# Designing a minibinder against a phage head-tail adapter protein

The target is a phage head-tail adapter protein from Cupriavidus.

Target sequence: MGFDPAVFWSAFRSAGMLTTASWSGGPDFDVGFEEPETLMVEGALHVAERTIEYQTQDAPTLRRDDVVTIDGKRYRLSQTPQKQGDGFFSRAVLETAP

Starting binder sequence: NNERRGKLSPEDRREIKRMFREVEERLEELEEAVRNGSDESEIMEKFLQLIELIRELIREVKRSGDREDARKVARIARRVRKVLRELAQ

Folding the sequences together gives this model.
């Protein structure tokens, strides 16, 4: 494996593709934040989930029901984060929180 | 120019449209290079070129405030992150 995913992640940050998430369980960390949108897939409507993608090492203890703040808005993890591929990245589904 | 403070001029709209086309083309080339198993230096070069173009596009879309363009950028970003996931298996 010759690719270093941290190099790619750093490039995402420099391009403005990442945003900052904060939480009480540790330091702020960068996320790829995706807002819900309605999609037409094979003639059917789908609603994309609100998600974050992040380097697992940046928030290794993040778990279901933790609250993150992104752009001044609070979100709760509705599910346990899912490690992607070899586990260098994790992905979590969010719902709005009070 | 005052009359268009909340909207793009025709020239600005054409430029952003051109930037989207260029980003889409470079993204397709990167995706194809990954699919074809191109060597690491070729993929890295295409990736870095693409990222710089996306950086400029994001700057312009943020300046414009256009919500539809912002959604298009988000979709492009998702595709780029998918490429990274495929590389990092």
């Amino acid at each position: 494996m010759g690719f270093d995913p941290a190099v790619f992640w750093s490039a995402f940050r420099s391009a403005g593709m990442l945003t900052t998430a904060s939480w009480s369980g540790g330091p702020d960390f960068d996320v790829g934040f995706e807002e819900p949108e309605t999609l037409m897939v094979e003639g059917a409507l789908h609603v994309a989930e609100r998600t974050i993608e992040y380097q697992t090492q940046d928030a290794p203890t993040l778990r279901r029901d933790d609250v993150v703040t992104i752009d001044g808005k609070r979100y709760r993890l509705s599910q346990t984060p899912q490690k992607q591929g070899d586990g260098f990245f994790s992905r979590a589904v969010l719902e709005t929180a009070p | 120019n005052n009359e268009r403070r909340g909207k793009l001029s025709p020239e600005d709209r054409r430029e952003i449209k051109r930037m989207f086309r260029e980003v889409e083309e470079r993204l397709e080339e990167l995706e194809e290079a990954v699919r074809n198993g191109s060597d690491e230096s070729e993929i890295m070069e295409k990736f870095l070129q693409l990222i710089e173009l996306i950086r400029e596009l994001i700057r312009e879309v943020k300046r414009s405030g256009d919500r539809e363009d912002a959604r298009k950028v988000a979709r492009i970003a998702r595709r780029v992150r998918k490429v990274l996931r495929e590389l990092a298996q």

All structures and outcomes here are computational predictions, not measurements.

## The target's N-terminus and the binder's helix 3

What's the binding verdict on Glu40→Arg, in the binder's helix 2? Prediction: favorable, with much stronger binding.

Glu40 hydrogen-bonds to the backbone of target Gly2 and rests against Gly2 and Phe3, whereas arginine only grazes Phe3. The benefit may come from repacking: binder Met44 and Leu84 now reach target Phe3, and binder Leu48 reaches Phe8, although some other contacts disappear. The change is kept.

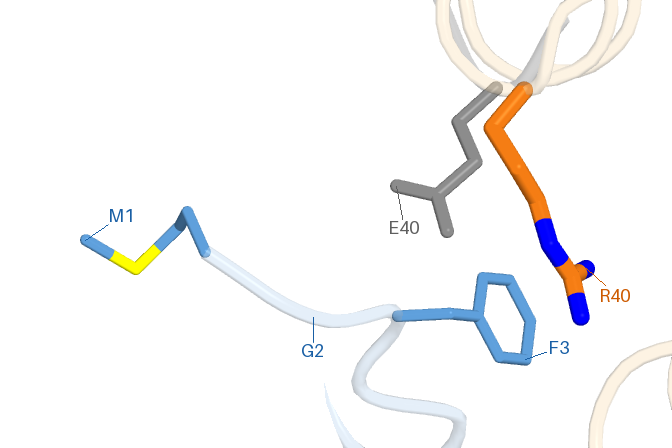
Glu40→Arg beside target Met1, Gly2 and Phe3, with the old side chain gray, the new one orange and target residues blue. Only one of the repeated predictions is pictured each time, with dashes for its possible hydrogen bonds; the text follows the consensus of the predictions, so the two can differ.

What verdict describes the binding consequence of Ala77→Met, in helix 3? Prediction: decline.

Alanine just brushes target Met17, while methionine lies against it. The fuller contact doesn't help, perhaps because the larger side chain is awkward to accommodate. Ala77 stays.

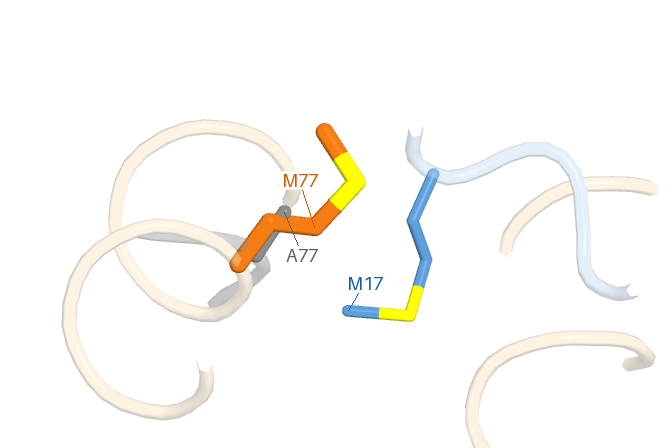
Ala77→Met next to target Met17.

Does binding survive Arg40→Gln intact? Prediction: no, it weakens sharply.

Glutamine touches target Phe3 more than arginine does, but binder Met44 loses Phe3 and binder Leu84 loses target Trp9. In this setting, those indirect losses may outweigh the local gain. Arg40 stays.

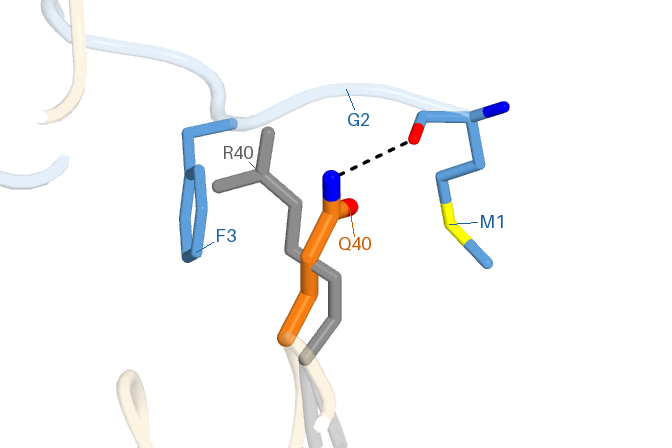
Arg40→Gln near target Met1, Gly2 and Phe3.

Does Arg81→Glu, in helix 3, leave affinity intact? Prediction: no, affinity drops steeply.

Arg81 forms salt bridges with target Glu34 and Glu53 and lies against Trp9, Phe12 and Gly32. Glutamate holds no lasting contact, and the binder docks differently. A negative charge facing two acidic residues probably turns attraction into repulsion. Arg81 is retained.

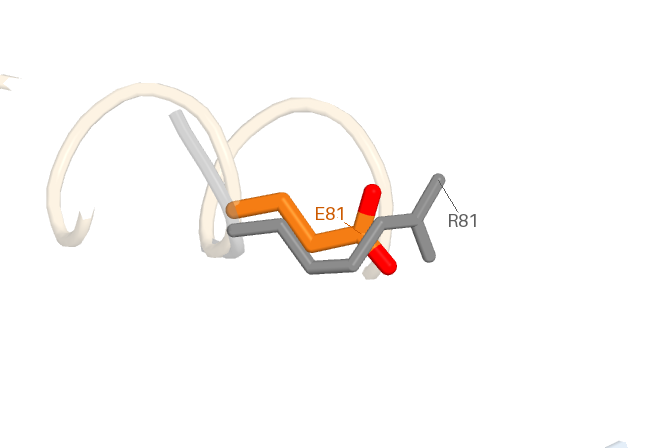
Arg81→Glu, with the old binder overlaid on the new pose and no target residue near enough to draw.

## Around target Phe8 and Phe12

Would Met44→Gln with Phe47→Leu, both in helix 2, bind any differently from the best design so far? Prediction: yes, more strongly.

Gln44 keeps methionine's contacts with target Phe3 and Phe8, while Leu47 holds on to Phe8 but gives up Phe12. The contacts don't explain the gain, and neither change can take sole credit. Both carry forward.

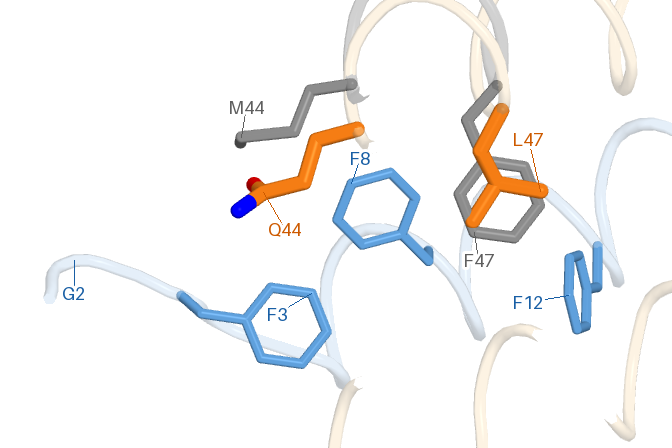
Met44→Gln and Phe47→Leu with target Gly2, Phe3, Phe8 and Phe12.

Consider Ile51→Phe, in helix 2. Does it raise, lower or preserve binding? Prediction: it lowers it greatly.

Isoleucine sits against target Ala11 and Phe12. Phenylalanine adds Phe8 and Met17, but binder Ala88 loses target Pro5. The bulky ring may nudge the two surfaces out of their fit. Ile51 stays.

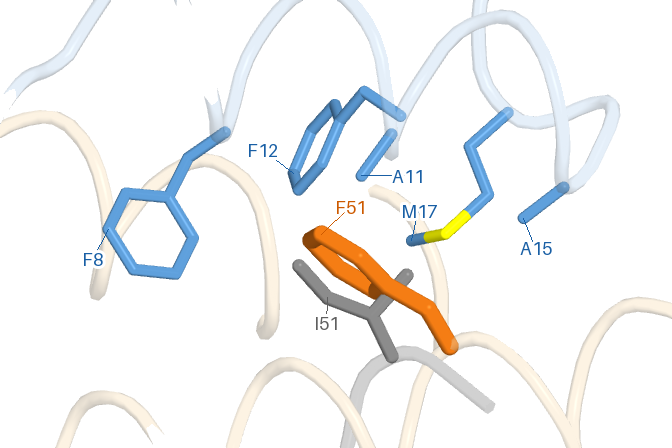
Ile51→Phe among target Phe8, Ala11, Phe12, Ala15 and Met17.

What's the verdict on Arg75→Leu plus Leu84→Met, both in helix 3? Prediction: unfavorable, with weaker binding.

Leucine cannot replace Arg75's salt bridge to target Glu37. Met84 keeps target Phe3, Phe8, Phe12 and Phe89 but loses Pro5 and Trp9, and neighboring contacts shift too. Either change could be responsible, and neither is kept.

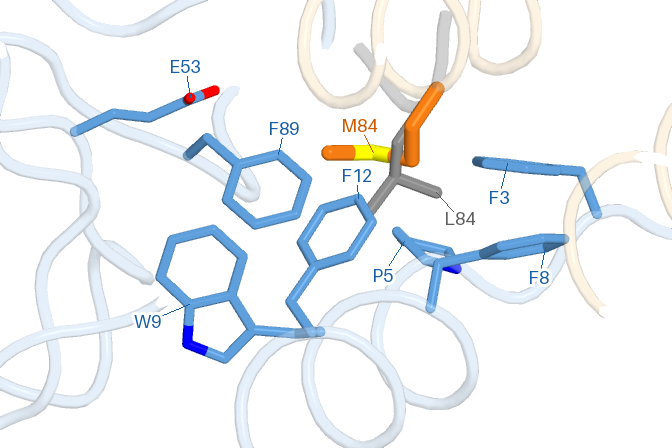
Leu84→Met amid target Phe3, Pro5, Phe8, Trp9, Phe12 and Phe89.

## Along the binder's helix 2

What effect do Glu45→Arg and Arg55→Lys together have on binding? Prediction: none.

Position 45 has no stable contact with the target whichever charge it carries. At 55, lysine preserves both the positive charge and the contact with target Ala15, so the target probably sees little difference. The variant is set aside.

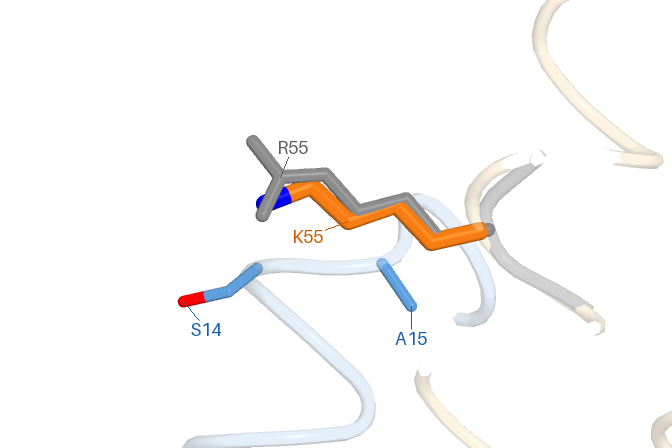
Arg55→Lys beside target Ser14 and Ala15.

Does binding survive Ile58→Val? Prediction: yes, essentially intact.

Isoleucine rests on Gly16 in a target loop, while valine, one carbon smaller, only skims Ala15 and Gly16. Close packing here seems to contribute little. Ile58 remains.

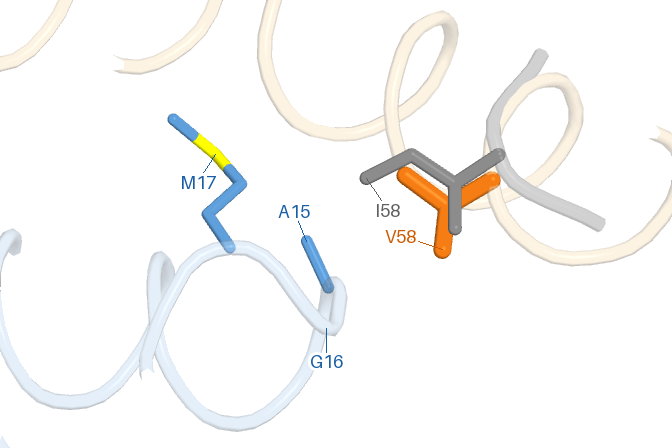
Ile58→Val near target Ala15, Gly16 and Met17.

Does Gln44→Trp with Ile51→Val leave affinity intact? Prediction: no, affinity drops.

Position 44 still meets target Phe3 and Phe8, and position 51 still meets Ala11 and Phe12. Tryptophan could be too bulky or valine too small, but the contacts don't settle it. Both changes are dropped.

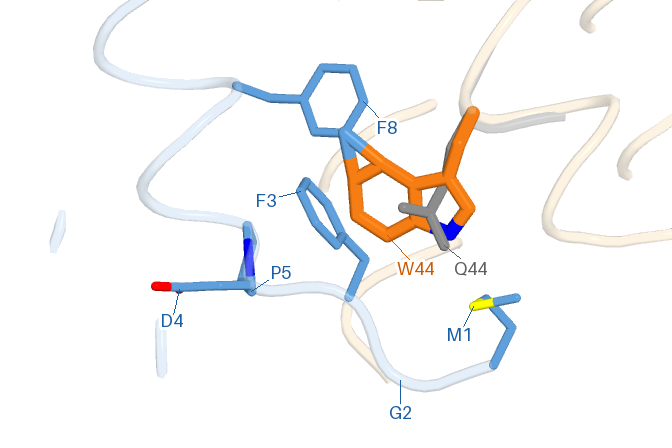
Gln44→Trp beside the target's N-terminal residues, including Phe3 and Phe8.

## The target's acidic and aromatic side chains

Would a variant with Arg40→Gln and Arg85→Glu bind any differently? Prediction: no, essentially no differently.

Gln40 grazes target Phe3, as arginine does. In helix 3, Glu85 gives up a salt bridge with target Glu53 and contacts with Gln84 and Phe89, leaving two negative charges close together. The contacts don't explain why this is tolerated, especially as Arg40→Gln is so costly in the earlier design. A change's effect may depend on the surrounding sequence. Both arginines stay.

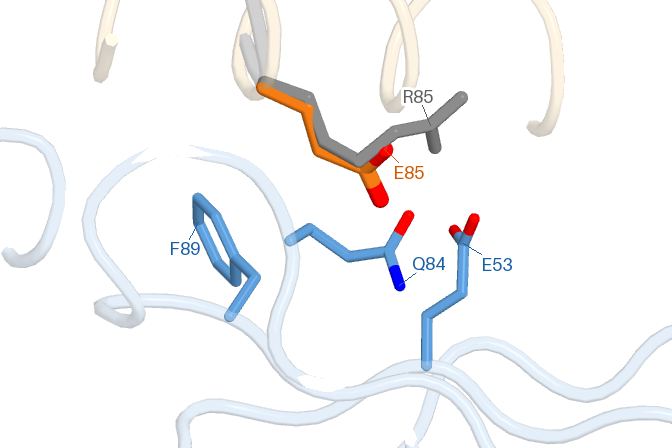
Arg85→Glu facing target Glu53, Gln84 and Phe89.

Take Val80→Thr, in helix 3. Does it raise, lower or preserve binding? Prediction: it preserves it.

Threonine has much the same branched shape as valine and keeps its contacts with target Phe12 and Met17. Binder Arg81 gains a hydrogen bond to the Met17 backbone, with no clear benefit. The variant is not adopted.

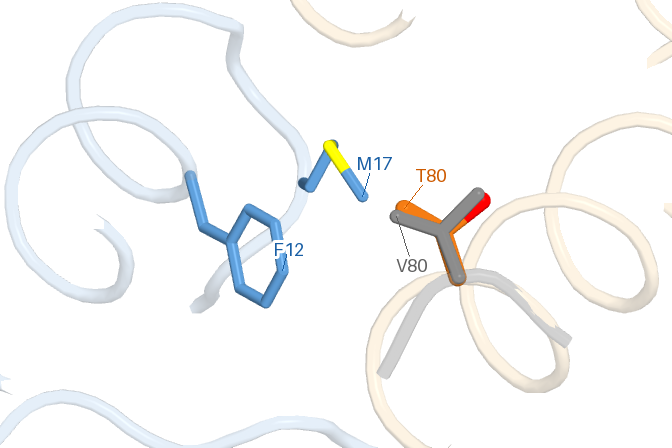
Val80→Thr against target Phe12 and Met17.

What's the binding verdict on Gln44→Glu with Leu47→Val? Prediction: unfavorable, with far weaker binding.

Both positions still touch target Phe8, and 44 still touches Phe3. Placing a charge against these nonpolar rings may be costly, and valine is both shorter than leucine and less suited to a helix. The two effects can't be separated, and the pair is discarded.

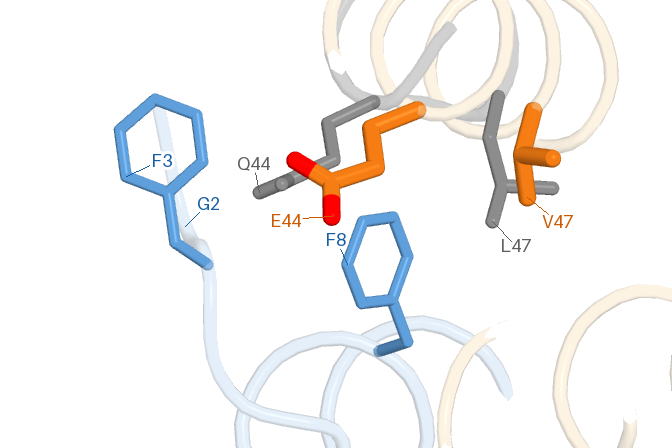
Gln44→Glu and Leu47→Val near target Gly2, Phe3 and Phe8.

Which word sums up binding after Ile51→Trp and Ala88→His? Prediction: decline, and a large one.

Ile51 contacts target Ala11 and Phe12, and Ala88, at the end of helix 3, contacts target Pro5 and Phe89. With both enlarged, the binder can't be placed reliably, so crowding is only a plausible guess. Neither change is kept.

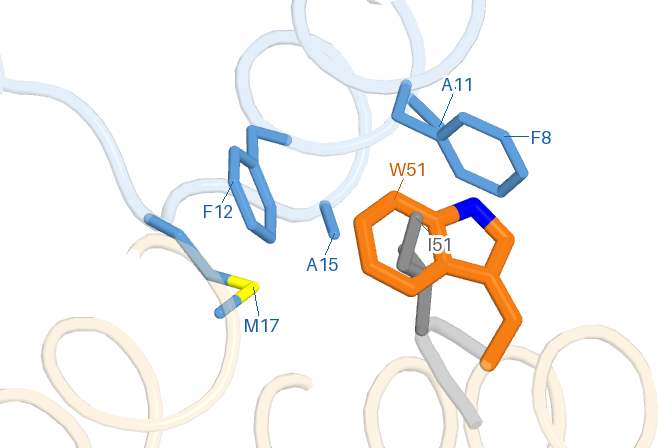
Ile51→Trp with target Phe8, Ala11, Phe12, Ala15 and Met17.

Does binding come through Leu84→Glu intact? Prediction: no, it weakens severely.

Leucine nestles among target Phe3, Pro5, Phe8, Trp9, Phe12 and Phe89. Glutamate reaches all but Trp9, yet burying its charge in such an oily pocket probably means shedding water without compensation. Binder Arg81 also loses Trp9, and binder Ala88 loses Pro5 and Phe89. Leu84 stays.

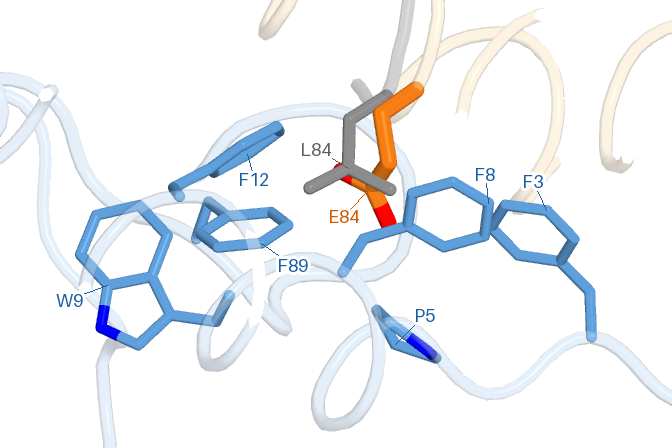
Leu84→Glu surrounded by target Phe3, Pro5, Phe8, Trp9, Phe12 and Phe89.

## From target Phe3 to Met17

Do Leu48→Met and Arg55→Phe, both in helix 2, leave affinity intact? Prediction: yes, affinity holds about steady.

Met48 keeps target Phe8 and adds Ala11, while Phe55 takes over arginine's contact with target Ala15. Both sites appear tolerant, at least in this combination. The best design so far is unchanged.

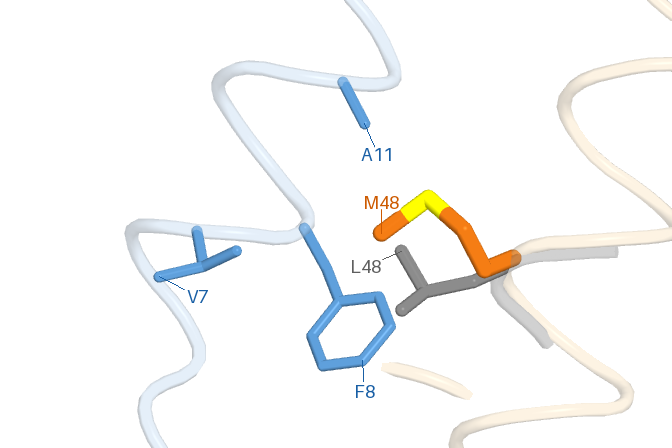
Leu48→Met beside target Val7, Phe8 and Ala11.

Would Arg40→Met with Val80→Thr bind any differently from the best design so far? Prediction: yes, more strongly.

Methionine settles against target Phe3, which arginine only brushes. Thr80 again keeps target Phe12 and Met17, and binder Arg81 again bonds to the Met17 backbone. Since Val80→Thr alone makes little difference, the gain likely depends on Met40, whose flexible, nonpolar chain suits an aromatic neighbor. Both changes carry forward.

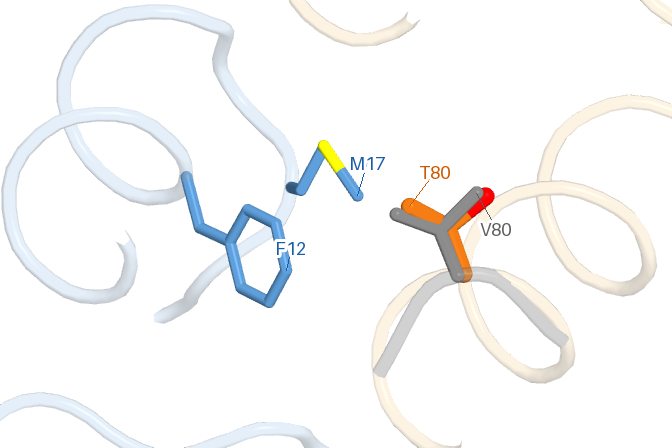
Val80→Thr alongside target Phe12 and Met17.

Consider Glu11→Lys with Arg55→Lys. Does the pair raise, lower or preserve binding? Prediction: it preserves it.

Binder position 11, in helix 1, has no persistent target contact before or after, which may be why reversing its charge matters little. Lys55 touches target Ala15 just as arginine does. Neither change is adopted.

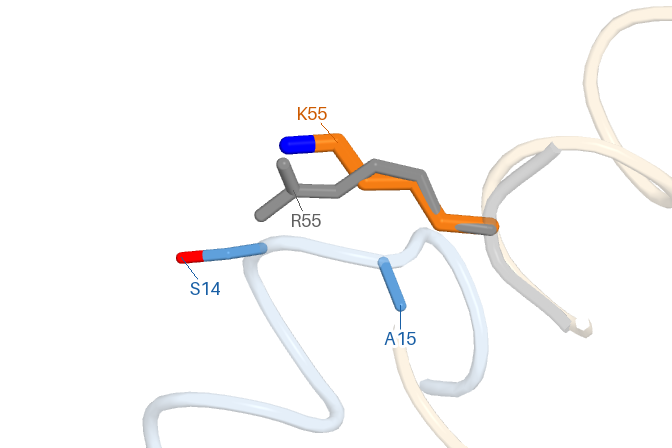
Arg55→Lys next to target Ser14 and Ala15.

## The whole interface

The best design overall carries Glu40→Met, Met44→Gln, Phe47→Leu and Val80→Thr, and is predicted to bind far more strongly than the starting binder.

Final sequence: NNERRGKLSPEDRREIKRMFREVEERLEELEEAVRNGSDMSEIQEKLLQLIELIRELIREVKRSGDREDARKVARIARRTRKVLRELAQ

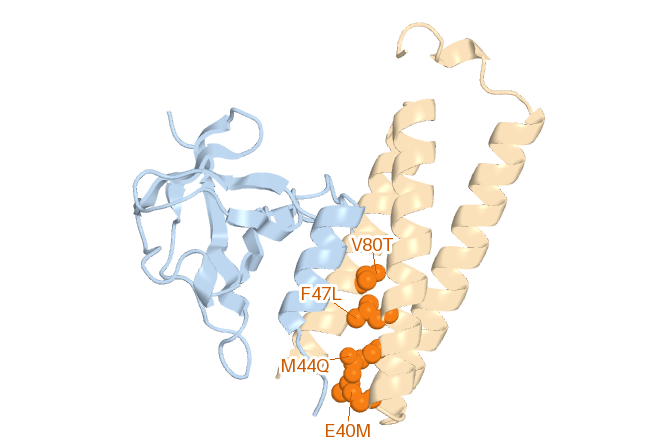
The final complex, with the target pale blue, the binder pale orange and side chains that differ from the start as orange spheres.

The predictions favor a binder that covers the target's aromatic patch of Phe3, Phe8, Trp9, Phe12 and Phe89 with mostly nonpolar side chains of moderate size. In the binder's helix 3, the clearest anchors are Leu84, filling that pocket, and Arg81, whose long chain lies against the rings while its positive charge pairs with target Glu34. Position 77 fares better small, and 80 accepts valine or threonine.

In helix 2, the predictions favor Met40 against target Phe3, the Gln44 and Leu47 pair against Phe8, and Ile51 against Ala11 and Phe12. Binder positions 11, 45, 48, 55 and 58 look more forgiving.

They argue against negative charge at binder positions 81 and 84, and possibly 44, and against large rings at 51. On this target, a side chain that touches more residues is not necessarily predicted to bind better.